A binder for this site on a cadherin domain-containing protein from Bacteroidota faced a mixed chemical problem. Leucines, isoleucines and aromatic rings, spread over strands and loops, offered nonpolar surface to cover. Among them lay aspartates, a histidine and backbone groups, which are costly to strip of water unless given hydrogen-bonding partners.

Target sequence: MSTIEDDLLPGIDIEPEIELLSVSASQVMAYEDPLVFKIKYLDGDGDLGTEDPDDYTIELVDQRDPGLLIFLYHLSPRAPLNASIAIQGELDIVLDHTILLNAANNAETTTFTLRIRDRAGHWSNTAESGVVTVVE

Starting nanobody (VHH): QVQLVESGGGLVQPGGSLRLSCAASGSSRRFLIMGWYRQAPGEQRESVASMTYSGNPYYADSVKGRFTISRDNAKNTVALQMNSLKPEDTAVYYCHAIEWKASRFNKYWGQGTQVTVSS

The predicted pose of the binder on its target:
């Protein structure tokens, strides 16, 4: 028996998937320059995003200290809350600026990881950036 | 409103020790980084030591092995144990803290406490 997710987008399941399409820069000045992560998402049952702005379902992690540098963002619903349809799209995740963890350094390198979570609590795969250099 | 209050500065002979302490008042805030900077007359303010919320310390090369940073996350305090003090350690020492709030890194500074190393 076919379900609606099978009929619309073969190969898409009920868990979200993401792909990191671009990062706005490979070098940024600490406290000055933003980083913009553009991602593509696929979600077979369209349950991405929440109405509550305090419900954070996007996770950006700076790998210099992944237990510390965890940045959470709210995602508004991408489809009607009562619909169960496959969806895809793009979104930008903006880190307004970053820091040097050791202020005595002139430069530090890192990578960032991203994942998103649907309303059912399913996390996507983890997407990872190329190397980003933070300079003073 | 966050206020950082330092204590423990003073006059000490070369080779002596001092312990600086700093407390964040009026908040139960989580600070990603707490630490210490110093500024001698005519010099730029420089980082001395810092510690992340997870306990990872960072030190300037000039103080490694002599200074030890510690923090108590429950009390939002940071301390700097300064041993084997040298005249070149003479400076005003400033408590410093960084938090992530409202999608920004917010910096806070204390008023400073004088450390003088002189015979």
């Amino acid at each position: 028996m076919s379900t609606i997710e099978d009929d619309l987008l073969p190969g898409i399941d009920i868990e979200p998937e993401i792909e990191l399409l671009s990062v706005s820069a490979s070098q940024v000045m600490a406290y000055e320059d933003p980083l913009v992560f553009k991602i593509k998402y696929l979600d077979g049952d369209g349950d991405l995003g929440t109405e509550d702005p305090d419900d954070y379902t996007i996770e950006l992690v700076d790998q210099r200290d992944p237990g510390l540098l965890i940045f959470l963002y709210h995602l508004s619903p991408r489809a009607p809350l009562n619909a169960s349809i496959a969806i895809q799209g793009e979104l930008d995740i903006v880190l307004d600026h970053t820091i040097l963890l050791n202020a005595a350094n002139n430069a530090e390198t890192t990578t960032f990881t991203l994942r998103i979570r649907d309303r059912a609590g399913h996390w996507s795969n983890t997407a990872e950036s190329g190397v980003v250099t933070v300079v003073e | 409103q966050v206020q950082l209050v330092e204590s423990g500065g003073g006059l000490v002979q070369p080779g002596g020790s001092l312990r600086l302490s700093c407390a964040a008042s009026g908040s139960s805030r989580r600070f990603l980084i707490m630490g210490w900077y110093r500024q001698a007359p005519g010099e730029q303010r420089e980082s001395v030591a810092s510690m992340t919320y997870s306990g990872n310390p960072y030190y300037a090369d000039s103080v490694k092995g002599r200074f030890t940073i510690s923090r108590d996350n429950a009390k939002n305090t940071v301390a700097l144990q300064m041993n084997s003090l040298k005249p070149e350690d003479t400076a005003v020492y400033y408590c410093h803290a960084i938090e992530w709030k409202a999608s920004r890194f917010n910096k806070y500074w204390g008023q400073g406490t004088q450390v003088t190393v002189s015979s």

All structures and effects on binding were computed, and none was measured. Residues were numbered sequentially along each chain, not by an antibody scheme. Each variant was made from and compared with the reference, the best design up to that point.

## Variant 1: position 100

Binder Trp100, in CDR3, which lay against target Phe71 and Leu95, was mutated to Gly. The model rated this variant less likely to bind, and Trp was kept. Glycine held no lasting contact, and binder Phe105 lost its backbone hydrogen bond to target His97. New contacts from binder Ile98 and Ser103 did not compensate. Removing the side chain probably uncovered target Phe71 and loosened the loop.

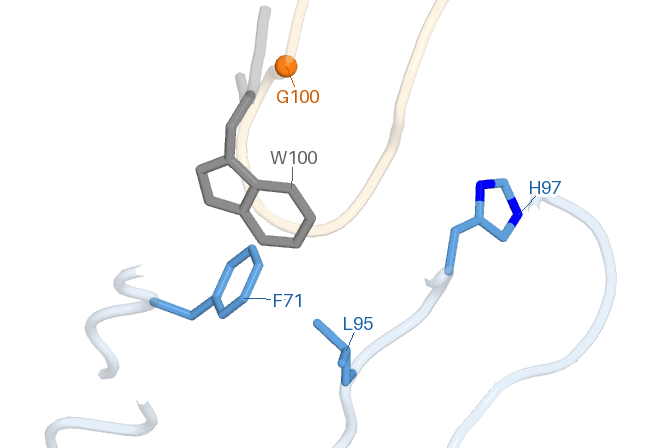
Binder Trp100 to Gly, with the old residue in gray, the new in orange, and target Phe71, Leu95 and His97 in blue. Each close-up shows one of several predicted models, with close polar atoms joined by dashes; the description keeps to bonds found in a majority of the models.

## Variant 2: positions 104 and 105

Two CDR3 mutations were combined, Arg104 to His and Phe105 to Leu. The arginine had formed a salt bridge with target Asp96. The phenylalanine had contacted target Phe71, His97, Thr98 and Ile99, with a backbone hydrogen bond to His97. Predicted binding became less likely, and the pair was dropped. His104 only grazed target His97, and Leu105 retained just its packing on that residue. Either the lost charge pair or the reduced nonpolar coverage could have been responsible.

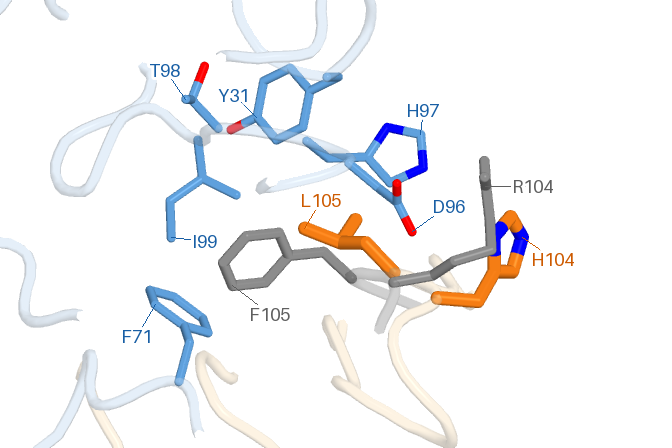
Binder Arg104 to His and Phe105 to Leu, with target Tyr31, Phe71 and Asp96 through Ile99.

## Variant 3: position 98

The mutation Ile98 to Ser replaced a CDR3 residue that lightly touched target Tyr31 and Ile99. By the model, the variant was far less likely to bind, and it was discarded. It could not be placed on the target with confidence. Such faint contacts hardly explained so large an effect, although a nonpolar side chain here may have supported the shape of CDR3.

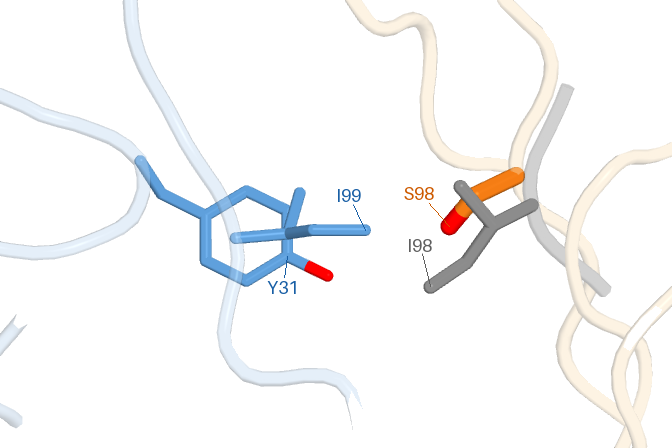
Binder Ile98 to Ser, with target Tyr31 and Ile99.

## Variant 4: position 53

In CDR2, binder Tyr53 brushed target Leu68 and was changed to Ser. The modelled likelihood of binding stayed about the same, so the reference stood. Serine brushed the same leucine, suggesting that the ring had contributed little.

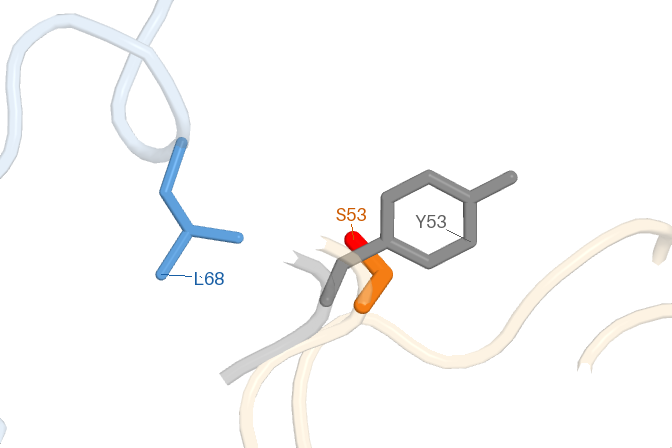
Binder Tyr53 to Ser, with target Leu68.

## Variant 5: positions 50 and 53

Ser50 to Thr was paired with Tyr53 to Asn in CDR2, where the original residues made marginal contact with target Leu101 and Leu68, respectively. The result was less likely to bind in the model and was set aside. Both marginal contacts persisted, but binder Ile33 no longer rested on target Leu101. Since position 53 had tolerated serine, the added methyl at 50 was the likelier cause, though it was not tested alone.

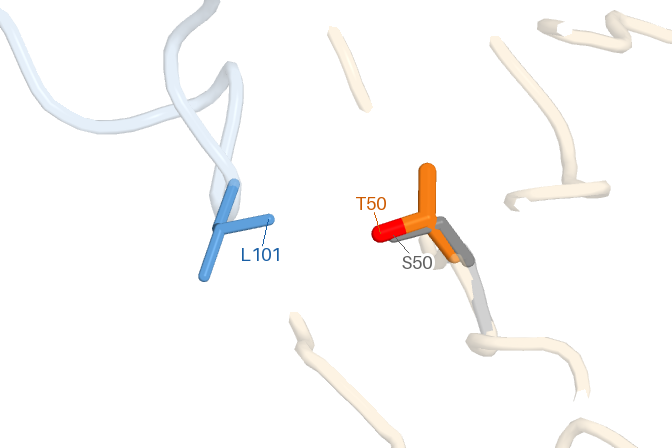
Binder Ser50 to Thr, with target Leu101.

## Variant 6: positions 98 and 99

The binder received Ile98 to Val and Glu99 to Gln. The isoleucine had grazed target Tyr31 and Ile99, while the glutamate had no stable contact. This variant was predicted to be more likely to bind and became the reference. Val98 grazed only target Tyr31, and Gln99 still had no steady partner, so contacts did not explain the gain. Removing a negative charge near an acidic target may have helped, as may a smaller branched residue at 98.

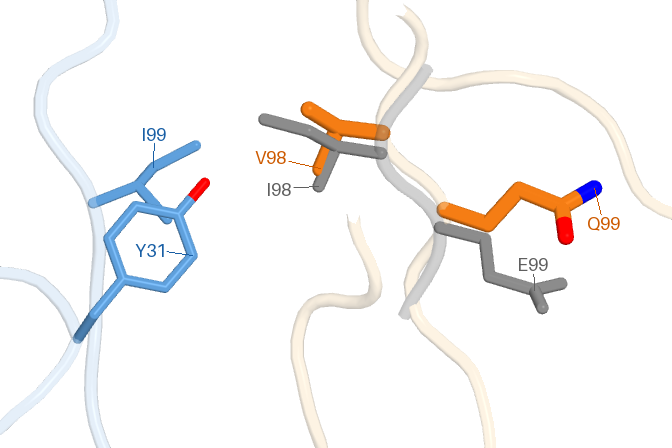
Binder Ile98 to Val and Glu99 to Gln, with target Tyr31 and Ile99.

## Variant 7: positions 98 and 105

Binder Val98 to Tyr was combined with Phe105 to Lys. The valine had only skimmed target Tyr31, whereas the phenylalanine now contacted target Tyr31, Leu69, Phe71, His97, Thr98 and Ile99. The model judged binding far less likely, and neither mutation was retained. Tyr98 packed against target Tyr31 and Ile99 and hydrogen-bonded to His97, but Lys105 made no sustained contact. A charged amine probably suited the ring's largely nonpolar niche poorly, though the bulk at 98 may also have mattered.

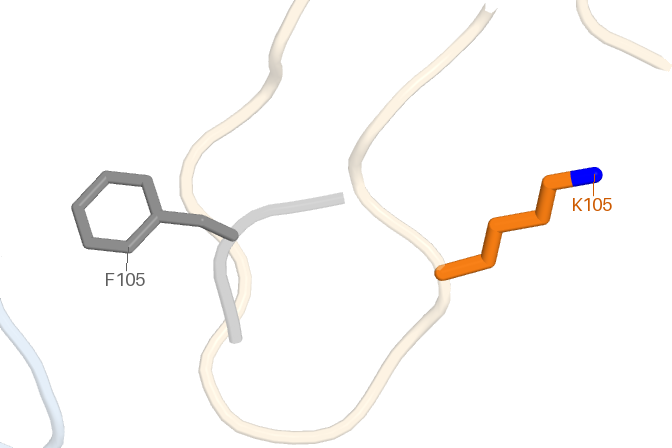
Binder Phe105 to Lys, with the old binder laid onto the new pose and no target residue close enough to be drawn.

## Variant 8: position 104

Binder Arg104, which in this reference lay against target His97 and hydrogen-bonded to it, was mutated to Gln. Binding was computed to be less likely, so arginine stayed. Glutamine preserved the packing but not the hydrogen bond. Its shorter reach, or the loss of positive charge near target Asp96, plausibly accounted for the decline.

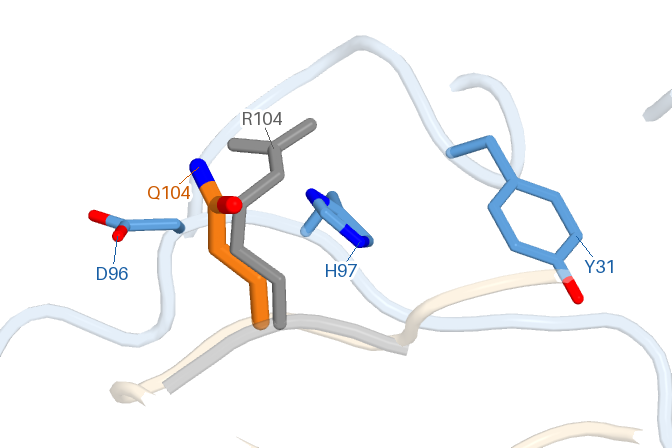
Binder Arg104 to Gln, with target Tyr31, Asp96 and His97.

## Variant 9: positions 32 and 52

Leu32 to Trp in CDR1 and Thr52 to Tyr in CDR2 altered two residues that both pressed on target Leu68. The variant emerged from the model far less likely to bind and was rejected. No reliable pose was found. Two large rings may have overcrowded the space around that leucine, although either might have sufficed.

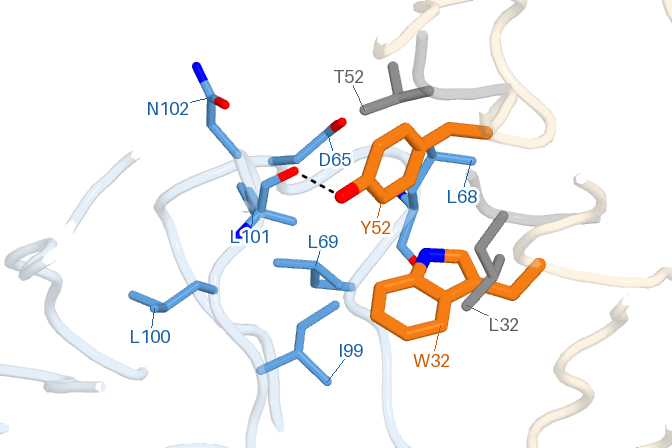
Binder Leu32 to Trp and Thr52 to Tyr, with target residues including Asp65, Leu68, Leu69 and Leu101.

## Variant 10: positions 54 and 98

Binder Ser54, by now in only faint contact with target Asp65 and Leu68, became Ala, and Val98, which skimmed target Tyr31, became Leu. Together they made binding less likely by the model, and the reference was unchanged. Ala54 had no persistent contact, while Leu98 packed on target Tyr31 and Ile99. That extra packing may have been outweighed by losing a hydroxyl near target Asp65, or leucine may have suited the loop less well.

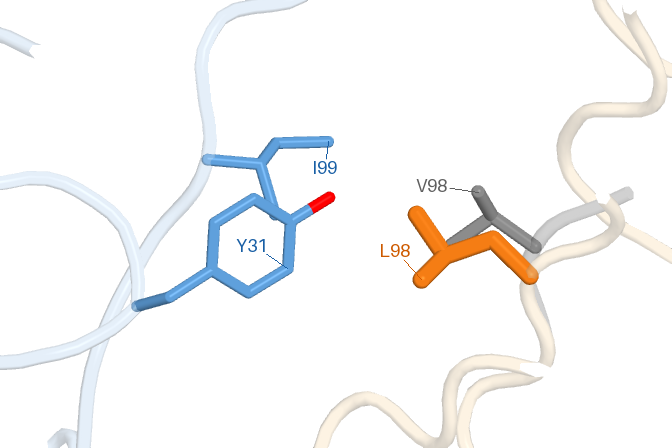
Binder Val98 to Leu, with target Tyr31 and Ile99.

## Variant 11: position 54

The single mutation Ser54 to Arg replaced the same binder serine, at the fringe of target Asp65 and Leu68. The model found this variant more likely to bind, and it was adopted as the reference. Arg54 formed a salt bridge with target Asp65 and lay along Gly67 and Leu68. Arginine appeared to serve both kinds of surface, its methylenes covering the loop while its charged tip met the carboxylate.

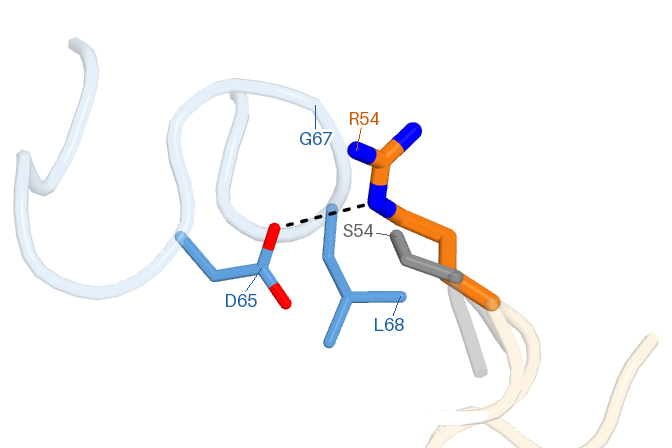
Binder Ser54 to Arg, with target Asp65, Gly67 and Leu68.

## Variant 12: positions 32 and 107

Leu32 to Val and Lys107 to Thr changed binder residues that rested on target Leu68 and Tyr31, respectively. With both, predicted binding was less likely, and they were not kept. Val32 still reached its leucine, but Thr107 scarcely met the tyrosine. Binder Ile33 gained contact with target Leu101, while framework Ser47 lost target Ala104. Losing lysine's length or charge was a plausible cause.

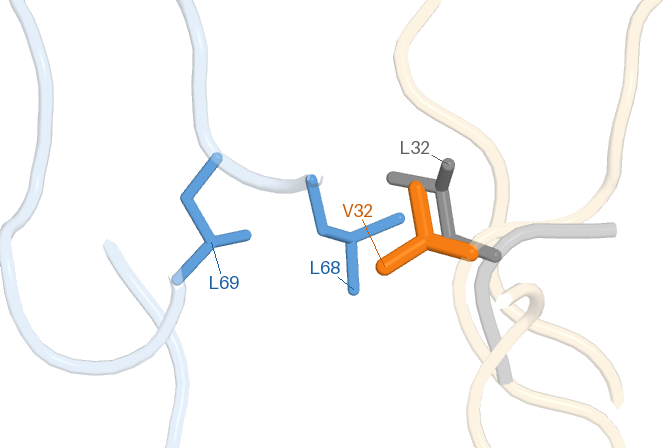
Binder Leu32 to Val, with target Leu68 and Leu69.

## Variant 13: positions 59 and 104

Binder Tyr59, which brushed target Asn102 and Ala104, was changed to Arg, and Arg104, packed on target His97, to Thr. This combination was far less likely to bind according to the model and was abandoned. Arg59 found no steady partner, and Thr104 only grazed target Asp96 and His97. A short residue at 104 probably covered the histidine poorly, but the mutation at 59 could have shared the blame.

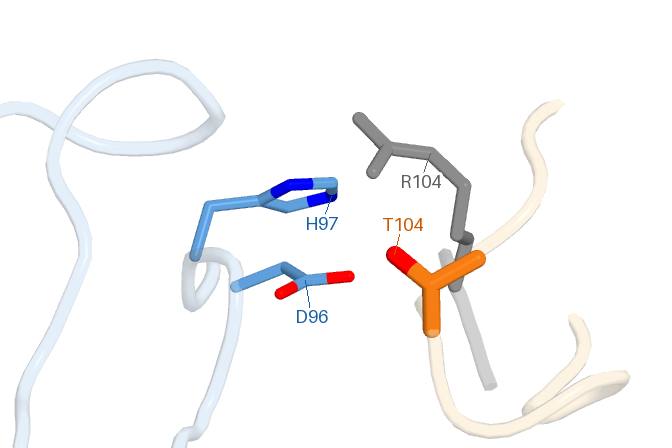
Binder Arg104 to Thr, with target Asp96 and His97.

## Variant 14: positions 58 and 100

Tyr58 to Phe was made alongside Trp100 to Gln. The binder's tyrosine had covered target Leu101 and Asn102, and its tryptophan target Phe71 and Leu95. Binding became more likely in the model, making this the new reference.

Phe58 kept the tyrosine's contacts. Gln100 still lay against target Phe71 and added a hydrogen bond to the backbone of Ile70. Binder Ser103 gained packing on target Leu95 and hydrogen bonds to the backbones of Val94 and Asp96. Glutamine may have let CDR3 settle closer while, unlike glycine, still covering target Phe71, though the two mutations were not separated.

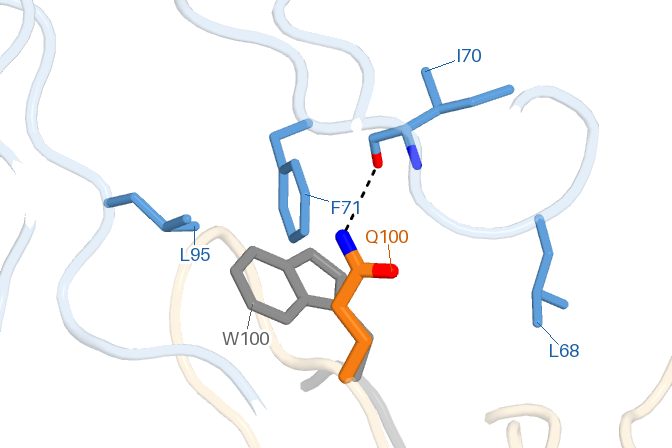
Binder Trp100 to Gln, with target Leu68, Ile70, Phe71 and Leu95.

## Variant 15: position 32

Binder Leu32, still against target Leu68, was mutated to Val on its own. The model saw essentially no difference in the likelihood of binding, and leucine remained. Valine maintained the contact, and the shifts at binder Ile33 and Ser47 seen in variant 12 recurred. This pointed to Lys107 to Thr as the source of that earlier decline, although the reference had since changed.

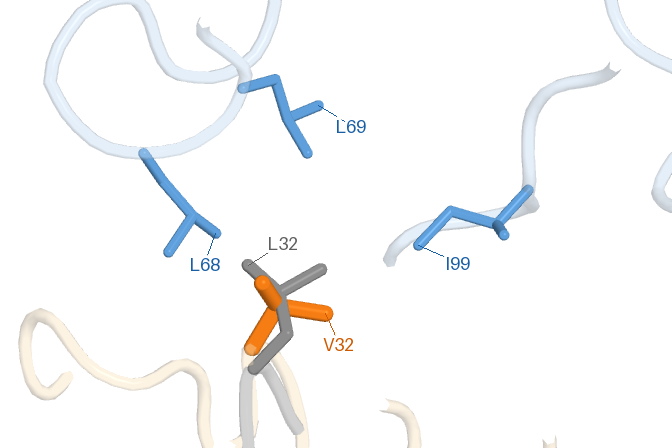
Binder Leu32 to Val, with target Leu68, Leu69 and Ile99.

## Variant 16: positions 103 and 104

The mutations were Ser103 to Asn and Arg104 to Tyr. The binder's serine had contacted target Tyr73 and Leu95 and hydrogen-bonded to Val94 and Asp96, while its arginine lay on target Asp96 and His97. The variant was about as likely to bind by the model, and the reference was retained. Asn103 preserved most of serine's interactions, and Tyr104 packed on target His97. A broad ring may have stood in for arginine's flat tip, unless the two mutations offset each other.

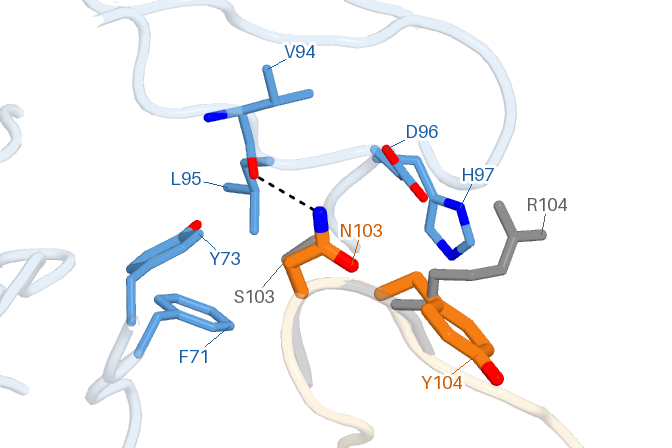
Binder Ser103 to Asn and Arg104 to Tyr, with target Phe71, Tyr73 and Val94 through His97.

## Variant 17: positions 52 and 100

Binder Thr52, in contact with target Leu68, became Ile, and Gln100, which engaged target Ile70 and Phe71, became Arg. The model made binding far less likely, and both were discarded. Arg100 reproduced glutamine's contacts, but Ile52 lay on target Leu101 instead of Leu68. Binder Arg54 lost its salt bridge to target Asp65, and binder Arg30 its hydrogen bond to the target Leu68 backbone. The larger residue at 52 may have dislodged this edge of the interface, although arginine's role was not isolated.

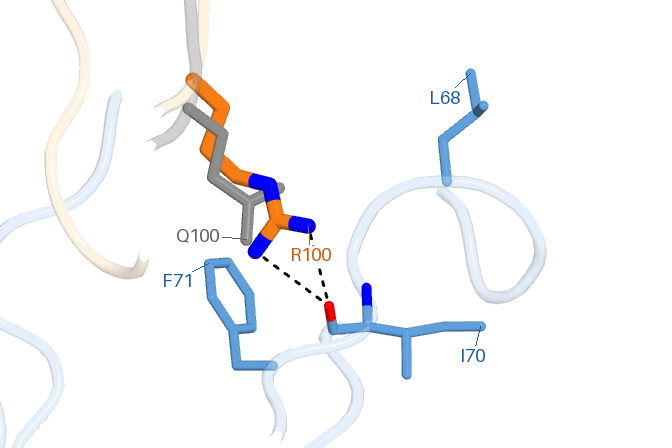
Binder Gln100 to Arg, with target Leu68, Ile70 and Phe71.

## The resulting design

The best design was variant 14, carrying Ser54 to Arg, Tyr58 to Phe, Ile98 to Val, Glu99 to Gln and Trp100 to Gln. It was predicted to be far more likely to bind than the starting nanobody, and its interface was modelled with confidence.

Final sequence: QVQLVESGGGLVQPGGSLRLSCAASGSSRRFLIMGWYRQAPGEQRESVASMTYRGNPFYADSVKGRFTISRDNAKNTVALQMNSLKPEDTAVYYCHAVQQKASRFNKYWGQGTQVTVSS

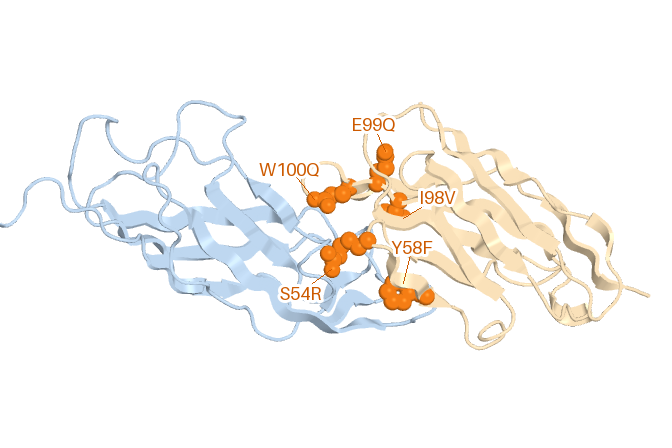
The whole final complex, with the target in pale blue, the binder in pale orange, and side chains that differ from the start as orange spheres.

Around target Asp65 and Leu68, the predictions favored arginine at binder position 54, supported by hydrogen bonds from binder Arg30 and Asn56. They also favored modest side chains beside the leucine: Leu or Val at binder position 32 and Thr at 52. The binder's Phe58 covered target Leu101 and Asn102.

In CDR3, the predictions favored Phe105 across the patch from target Phe71 to Ile99, Gln100 against the target Ile70 backbone, and a small polar residue at 103 beside target Val94 to Asp96. Position 104 suited arginine, or possibly tyrosine, over target His97. A branched nonpolar residue at 98 and the long lysine at 107 were preferred near target Tyr31.

The choices to avoid, by the model, were glycine at binder position 100, serine at 98 and glutamine at 104. On the weaker evidence of paired mutations, so were bulk around target Leu68, short residues at binder positions 104 and 107, and replacement of the binder's Phe105 ring.